# Substitutions in a nanobody designed against a fructose PTS IIA component

The target is the PTS system fructose subfamily IIA component from Acidithiobacillus.

Target sequence: MNRIVLLTHSGLGRGFLSVLEHIYGAVPDAVELREIGADSDLEWEKAQLRQRIGQLAPGEALLILTDLFGATPTNIVPVEMLGARARMVTGVNLPMLLRALSRRDMPVQPWLDAVLAGAHEGIRAFPHKRGNFPS

Starting nanobody (VHH), numbered sequentially along the chain: QVQLVESGGGLVQPGGSLRLSCAASGINFPFYAMGWYRQAPGKQRELVARSYALGKLDYADSVKGRFTISRDNDKSTVYLQMNSLKPEDTAVYYCNIEGIDDDTFEPIDSWGQGTQVTVSS

The two are predicted to dock like this:
């Protein structure tokens, strides 16, 4: 049972959830939100993350999606607790989140691979390269 | 390519009922919304009812309590049960599907050709 923690600066994560609510009609149950703001108790937040990871049920897996590598939401992730069943990906974008939801029935490693691929495949630059003329 | 096939329209007396169906084919993505819009002559197309992937239902105020949207995900089909029909419900009813392609992330926003509903004695 693959679950997602969206861990971002204040405002960004709820923006992602607003889009999910628009698309799906609700925030999917598999998505949990934690936002970090200027007045957050960082020791408490880190303890909550340790508890969440430490309480994974048998067959449960967790993917933590953070906004910015090197920023506070990422830095409070207890990386010593990451492993086969608890993973982190930084630099969340909407394609990444959508792929994480649509493929959550996969085994953990193929799931992570699909999530990373989706994050990149959803990024496109325009105009298209010369030679791809429609008509 | 997503295709929508609508059925169930027709002529009915005020107070009567109709059931519209819309079958979608060519869906290769797990999450999509389906719904019904209508357009009366000289008016803009308006939402009638919408069924979201995770079960949320939206209804226009003018049809609440009279119309019921439902869907059969196994058949990729949405239904609109229209009860207590009024002359003001006369319109072309269009089926719509919205989603995001799981492989390309391109938005899907497709429409049926429409089915006429006429409420007149």
């Amino acid at each position: 049972m693959n679950r997602i923690v969206l861990l971002t600066h204040s405002g960004l994560g709820r923006g992602f959830l607003s889009v999910l609510e628009h698309i799906y009609g609700a925030v999917p149950d598999a998505v949990e939100l934690r936002e970090i703001g200027a007045d957050s108790d960082l020791e408490w937040e880190k303890a909550q993350l340790r508890q969440r990871i430490g309480q994974l049920a048998p067959g449960e897996a967790l993917l933590i999606l953070t906004d910015l590598f090197g920023a506070t939401p990422t830095n409070i992730v207890p990386v010593e607790m990451l492993g086969a069943r608890a993973r982190m990906v930084t630099g969340v974008n909407l394609p990444m989140l959508l792929r994480a939801l649509s493929r959550r029935d996969m085994p953990v490693q193929p799931w992570l691979d699909a999530v990373l691929a989706g994050a990149h495949e959803g990024i496109r630059a325009f105009p298209h390269k010369r030679g791809n003329f429609p008509s | 390519q997503v295709q929508l096939v609508e059925s169930g329209g027709g002529l009915v007396q005020p107070g009567g009922s109709l059931r519209l169906s819309c079958a979608a084919s060519g869906i290769n993505f797990p999450f999509y919304a389906m719904g019904w819009y209508r357009q009366a002559p000289g008016k803009q197309r308006e939402l009638v009812a919408r069924s979201y992937a995770l079960g949320k239902l939206d209804y226009a105020d003018s049809v609440k309590g009279r119309f019921t949207i439902s869907r059969d995900n196994d058949k990729s089909t949405v239904y609109l049960q229209m009860n207590s029909l009024k002359p003001e419900d006369t319109a072309v009813y269009y089926c719509n599907i919205e989603g995001i392609d799981d492989d390309t992330f391109e938005p899907i926003d497709s429409w049926g050709q429409g089915t006429q509903v006429t409420v007149s004695s």

None of these binders has been made or assayed, and all structures and binding effects are predictions.

## Phe105Ala

The starting design, the initial reference, has no reliable pose on the target, so no contacts can be assigned to its CDR3 residue Phe105. Replacing this residue with alanine is predicted to weaken binding, and the substitution is dropped. The mutant cannot be placed reliably either, so contacts do not explain the loss.

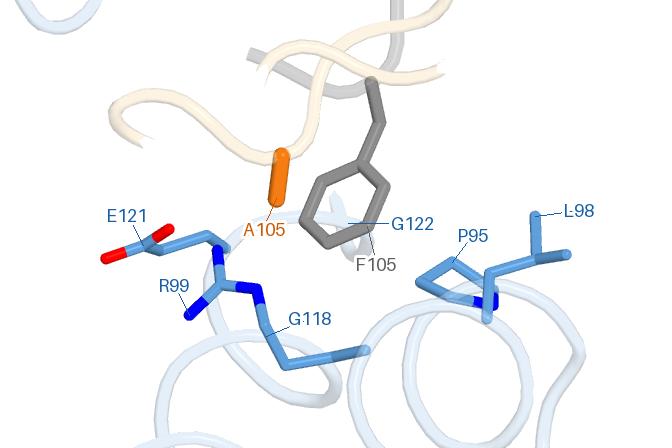
Phe105Ala near target Pro95, Leu98 and Gly122, with the old side chain in gray, the new one in orange and target residues in blue. Dashes in these pictures mark polar contacts in a single prediction; the text follows the consensus of the predictions, so the two can differ.

## Ala53Pro and Leu54Phe

These substitutions replace neighboring CDR2 residues, whose contacts in the reference are likewise undefined. The modelled interaction gets stronger, and the mutant becomes the reference. A defined pose emerges, with Pro53 against target Tyr24 and Phe54 against target Tyr24 and Pro28. Proline may stiffen the loop while phenylalanine supplies a broad nonpolar face, but their contributions cannot be separated.

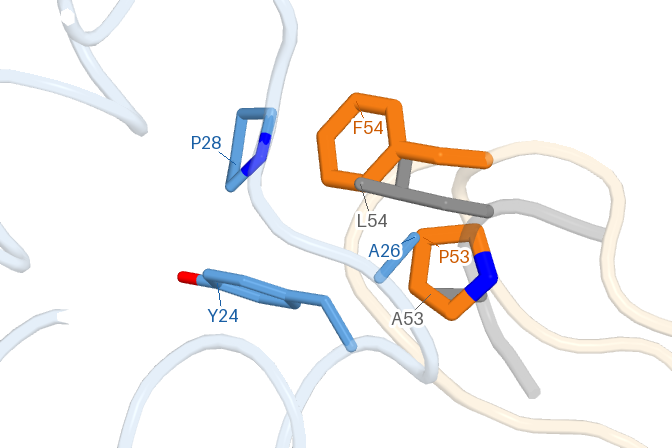
Ala53Pro and Leu54Phe beside target Tyr24, Ala26 and Pro28.

## Asp103Ile and Phe105Tyr

In the reference CDR3, Asp103 forms a salt bridge with target Arg103, while Phe105 lies against target Pro95, Arg99, Gly118, Glu121 and Gly122. Predicted affinity falls when both are replaced, so the reference stands. The mutant's placement is uncertain. Isoleucine cannot pair with a charge, and the tyrosine hydroxyl may be hard to accommodate; either could account for the loss.

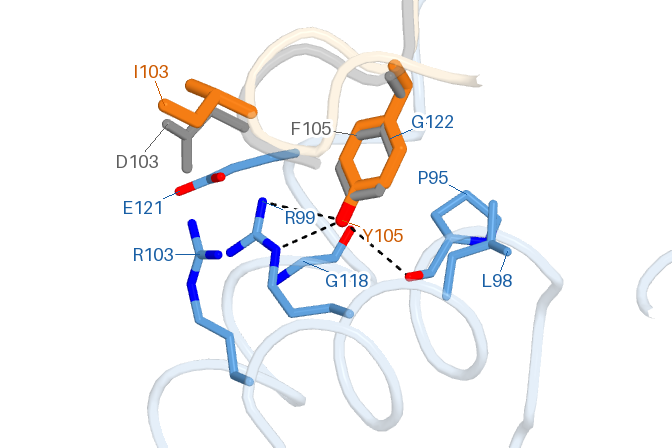
Asp103Ile and Phe105Tyr with target residues including Pro95, Arg99 and Arg103.

## Tyr52Trp and Asp102Pro

Tyr52 in CDR2 touches target Tyr24 and Gly25. Asp102 in CDR3 makes a backbone hydrogen bond to target Arg99, touches and hydrogen-bonds to target Ser102, and pairs with target Arg103. Substituting both gives a large predicted gain, and the pair is carried forward.

Trp52 additionally reaches target Ile23. Pro102 keeps the backbone bond and the packing but gives up aspartate's other interactions. Binder Ile100 now meets target Ile23, and Phe105 exchanges target Arg99 for Leu98. A larger ring and a stiffer CDR3 may improve nonpolar packing, although this mutant isolates neither effect.

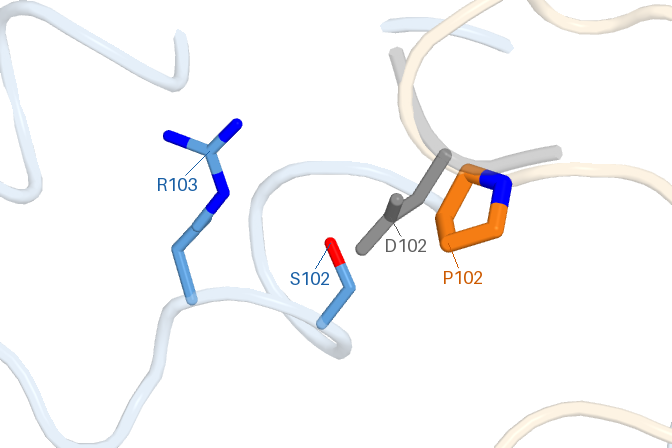
Asp102Pro beside target Ser102 and Arg103.

## Pro30Ala

Alanine replaces Pro30, a CDR1 residue with no persistent target contact. Predicted affinity is essentially unchanged, and the reference keeps its proline. Ala30 also makes no lasting contact, suggesting that the proline ring matters little here.

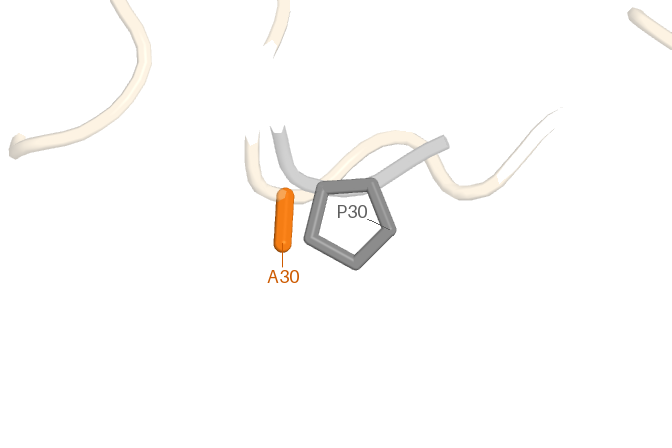
Pro30Ala, with no target residue close enough to be drawn.

## Phe54Tyr and Phe105Ser

Two binder rings are replaced: Phe54, which rests on target Tyr24 and Pro28, and Phe105, which sits among target Pro95, Leu98, Gly118, Glu121 and Gly122. The modelled interaction gets much weaker, and neither substitution is kept. No dependable pose remains. Serine is probably too small and polar to cover the helical surface that phenylalanine occupies, though the added hydroxyl at position 54 may also contribute.

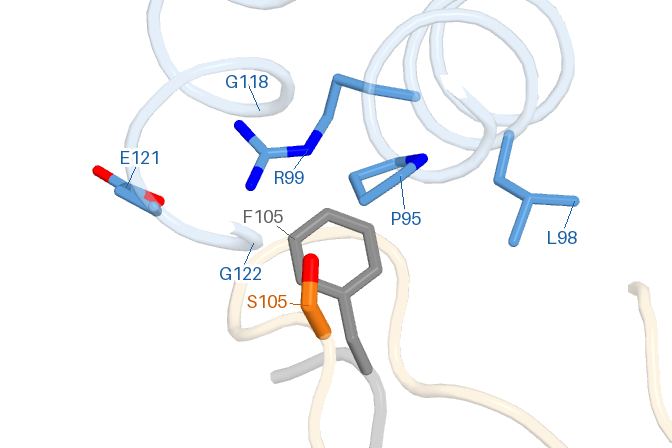
Phe105Ser with target residues including Pro95, Leu98, Gly118 and Gly122.

## Phe31Trp

Phe31 in CDR1 contacts target Ser102. Enlarging it to tryptophan is predicted to strengthen binding, and this mutant takes over as the reference. Trp31 lies against target Tyr24 and Leu101 instead, its larger ring apparently bridging the two.

CDR3 adjusts as well. Ile100 gains a backbone hydrogen bond to target Tyr24, while Pro102 meets target Leu98 and shifts its backbone bond from target Arg99 to Ser102. Binder Thr104 loses a backbone bond to target Arg124. The benefit may therefore combine direct packing with a better-seated CDR3.

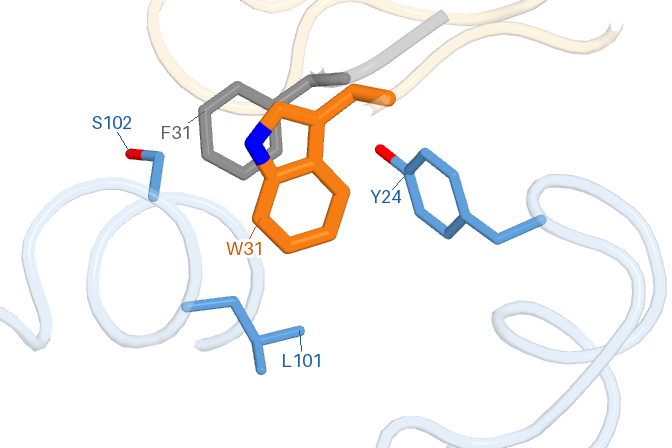
Phe31Trp near target Tyr24, Leu101 and Ser102.

## Asp101Glu and Phe105Asn

Binder Asp101 only grazes target Tyr24, whereas Phe105 covers the target patch around Pro95, Leu98 and Gly122. Together the substitutions cause a large predicted loss, leaving the reference in place. Glu101 has no stable contact, Asn105 merely brushes those three patch residues, and Pro102 loses its backbone bond to target Ser102. A small polar amide is probably a poor replacement for the ring, although a cost from Glu101 cannot be excluded.

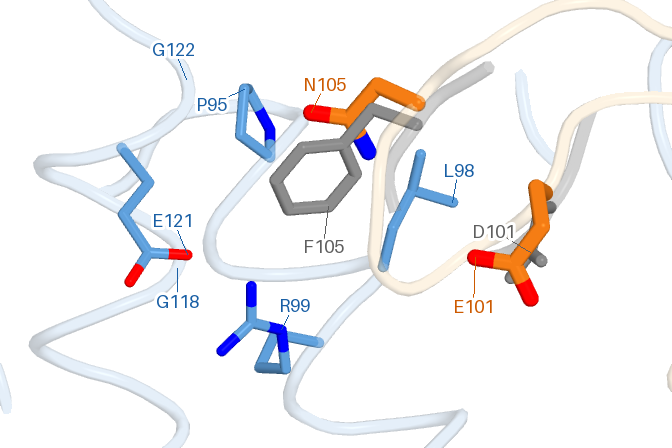
Asp101Glu and Phe105Asn with target residues including Pro95, Leu98 and Gly122.

## Phe54Asp

This mutant puts aspartate in place of the CDR2 ring that contacts target Tyr24 and Pro28. Predicted affinity falls sharply, and Phe54 is retained. The mutant has no well-defined pose. A short, charged side chain probably cannot reproduce the packing against tyrosine and proline, and would be costly to remove from water.

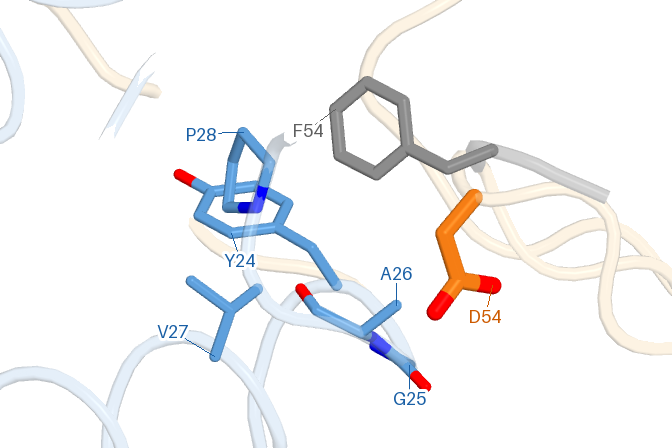
Phe54Asp laid onto the earlier design's pose, beside target Tyr24 through Pro28.

## Trp52Gln, Pro53Trp and Phe105Gln

In the reference, Trp52 touches target Tyr24 and Gly25, Pro53 touches target Tyr24, and Phe105 occupies the patch around target Pro95 and Leu98. The triple substitution is predicted to weaken binding greatly and is discarded. The binder can no longer be positioned with confidence. Losing aromatic surface in two loops could be responsible, as could crowding from tryptophan at position 53.

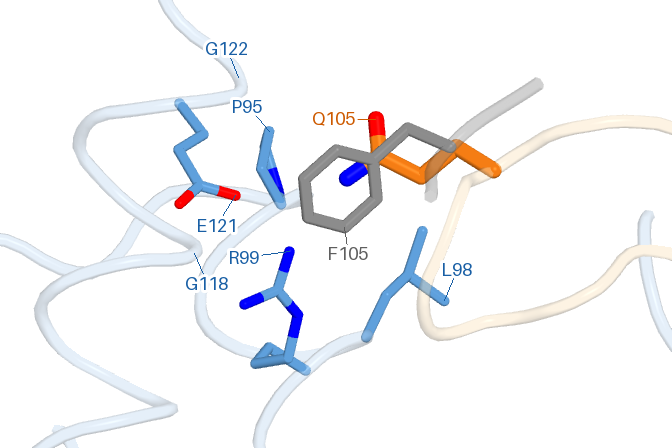
Phe105Gln with target residues including Pro95, Leu98, Gly118 and Gly122.

## Pro53Gln and Ile100Leu

Binder Pro53 rests on target Tyr24, while Ile100 contacts target Ile23 and makes a backbone hydrogen bond to Tyr24. Replacing both makes the modelled interaction much weaker, so the reference holds.

Gln53 still touches target Tyr24 and adds a hydrogen bond to the Ile23 backbone. Leu100 keeps the packing but not the backbone bond. Binder Pro102 loses contact with target Leu98, and both Pro102 and Asp103 lose hydrogen bonds to target Ser102. Altered branching at position 100 or a looser CDR2 may unseat CDR3.

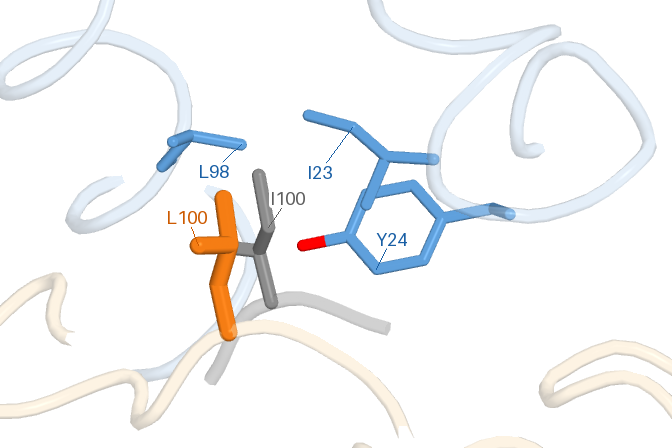
Ile100Leu near target Ile23, Tyr24 and Leu98.

## Pro102Asp

This substitution restores the starting aspartate where binder Pro102 touches target Leu98 and Ser102 and makes a backbone bond to the latter. The result is a large predicted loss, and proline stays.

Asp102 recovers its salt bridge with target Arg103 and hydrogen bonds to target Arg99 and Ser102, and Thr104 again bonds to target Arg124. However, the Leu98 contact disappears, Ile100 loses its bond to target Tyr24, and Asp103 loses its backbone bond and salt bridge to target Arg99. Proline probably holds a loop shape that serves its neighbors, which outweighs aspartate's own polar contacts.

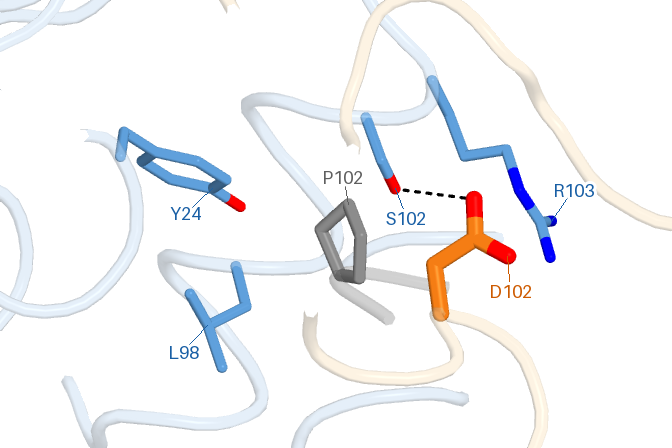
Pro102Asp with target Tyr24, Leu98, Ser102 and Arg103.

## Tyr32Phe, Glu98Arg and Pro107Glu

Tyr32 in CDR1 and Glu98 and Pro107 in CDR3 all lack persistent target contacts. Predicted affinity rises with the three substitutions, and all enter the reference. The new residues make no lasting contacts either, and Phe105 ceases to touch target Glu121. The contacts do not explain this gain; an indirect effect on loop shape or charge distribution is possible.

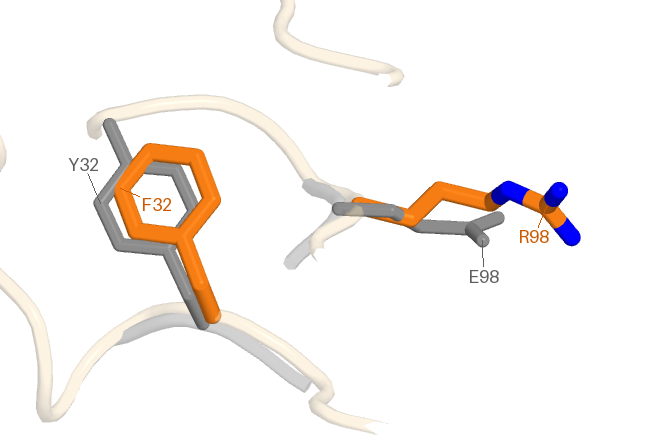
Tyr32Phe and Glu98Arg, with no target residue near enough to be drawn.

## Phe54Tyr and Asp103Leu

Binder Phe54 lies against target Tyr24 and Pro28. Asp103 forms salt bridges with target Arg99 and Arg103, a backbone bond to Arg99, and packing and hydrogen-bond contacts with Ser102. Predicted affinity falls steeply in the double mutant, which is not retained.

Tyr54 keeps the same partners, whereas Leu103 preserves only the backbone bond and leans on target Arg103. Binder Trp31 moves from target Tyr24 to Ser102, Ile100 loses its backbone bond, and Pro102 leaves target Leu98. New hydrogen bonds join binder Lys56 to target Gly25 and Pro102 to target Arg99. The missing salt bridges are the likeliest cause of the loss, but Phe54Tyr is never examined alone.

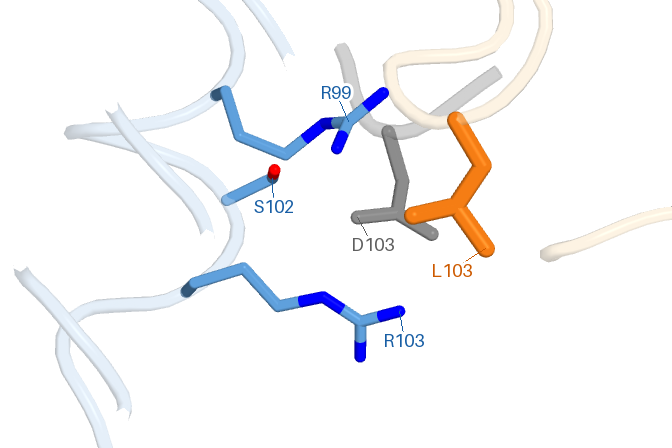
Asp103Leu beside target Arg99, Ser102 and Arg103.

## Trp31Leu and Pro102Asp

Binder Trp31 spans target Tyr24 and Leu101, and Pro102 sits against target Leu98 and Ser102. Changing both is predicted to weaken binding substantially, and the reference is unchanged. Leu31 reaches only target Ser102. Asp102 regains its polar contacts, again at the expense of the bonds from Ile100 to target Tyr24 and from Asp103 to target Arg99. Because Pro102Asp alone gives a large predicted loss, any further cost of the smaller Leu31 is unresolved.

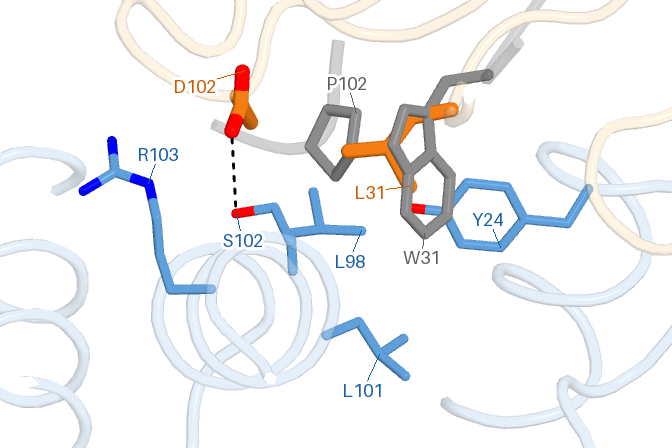
Trp31Leu and Pro102Asp with target Tyr24, Leu98, Leu101, Ser102 and Arg103.

## The final design and what the predictions favor

The best design carries Phe31Trp, Tyr32Phe, Tyr52Trp, Ala53Pro, Leu54Phe, Glu98Arg, Asp102Pro and Pro107Glu. Its interface is confidently modelled, with a large predicted gain over the start.

Final sequence: QVQLVESGGGLVQPGGSLRLSCAASGINFPWFAMGWYRQAPGKQRELVARSWPFGKLDYADSVKGRFTISRDNDKSTVYLQMNSLKPEDTAVYYCNIRGIDPDTFEEIDSWGQGTQVTVSS

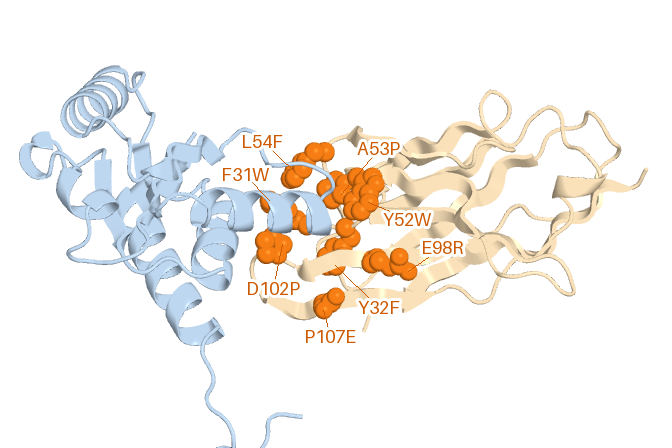
The final complex, with the target in pale blue, the binder in pale orange and side chains that differ from the start as orange spheres.

The predictions favor a cluster of rings around target Tyr24. Binder Trp31 bridges to target Leu101, Trp52 extends to Gly25 and Phe54 to Pro28, while Pro53 rests on Tyr24 itself. Binder Lys56 also touches target Gly25. Within this cluster, single substitutions directly support tryptophan over phenylalanine at position 31 and phenylalanine over aspartate at position 54.

In CDR3, they favor a branched nonpolar Ile100 against target Ile23, a rigid Pro102 against target Leu98 and Ser102, and an acidic Asp103 paired with target Arg99 and Arg103. Position 105 suits phenylalanine, which covers target Pro95 and Leu98 where Gly118 and Gly122 probably leave room for a ring. The preferences at positions 100 and 103 are less certain because they rest on combined substitutions.

The predictions argue against aspartate at binder positions 54 and 102, a small or more polar residue at 105, and probably a nonpolar residue at 103. An added salt bridge or hydrogen bond does not appear to compensate for disturbing the fit of the surrounding CDR3.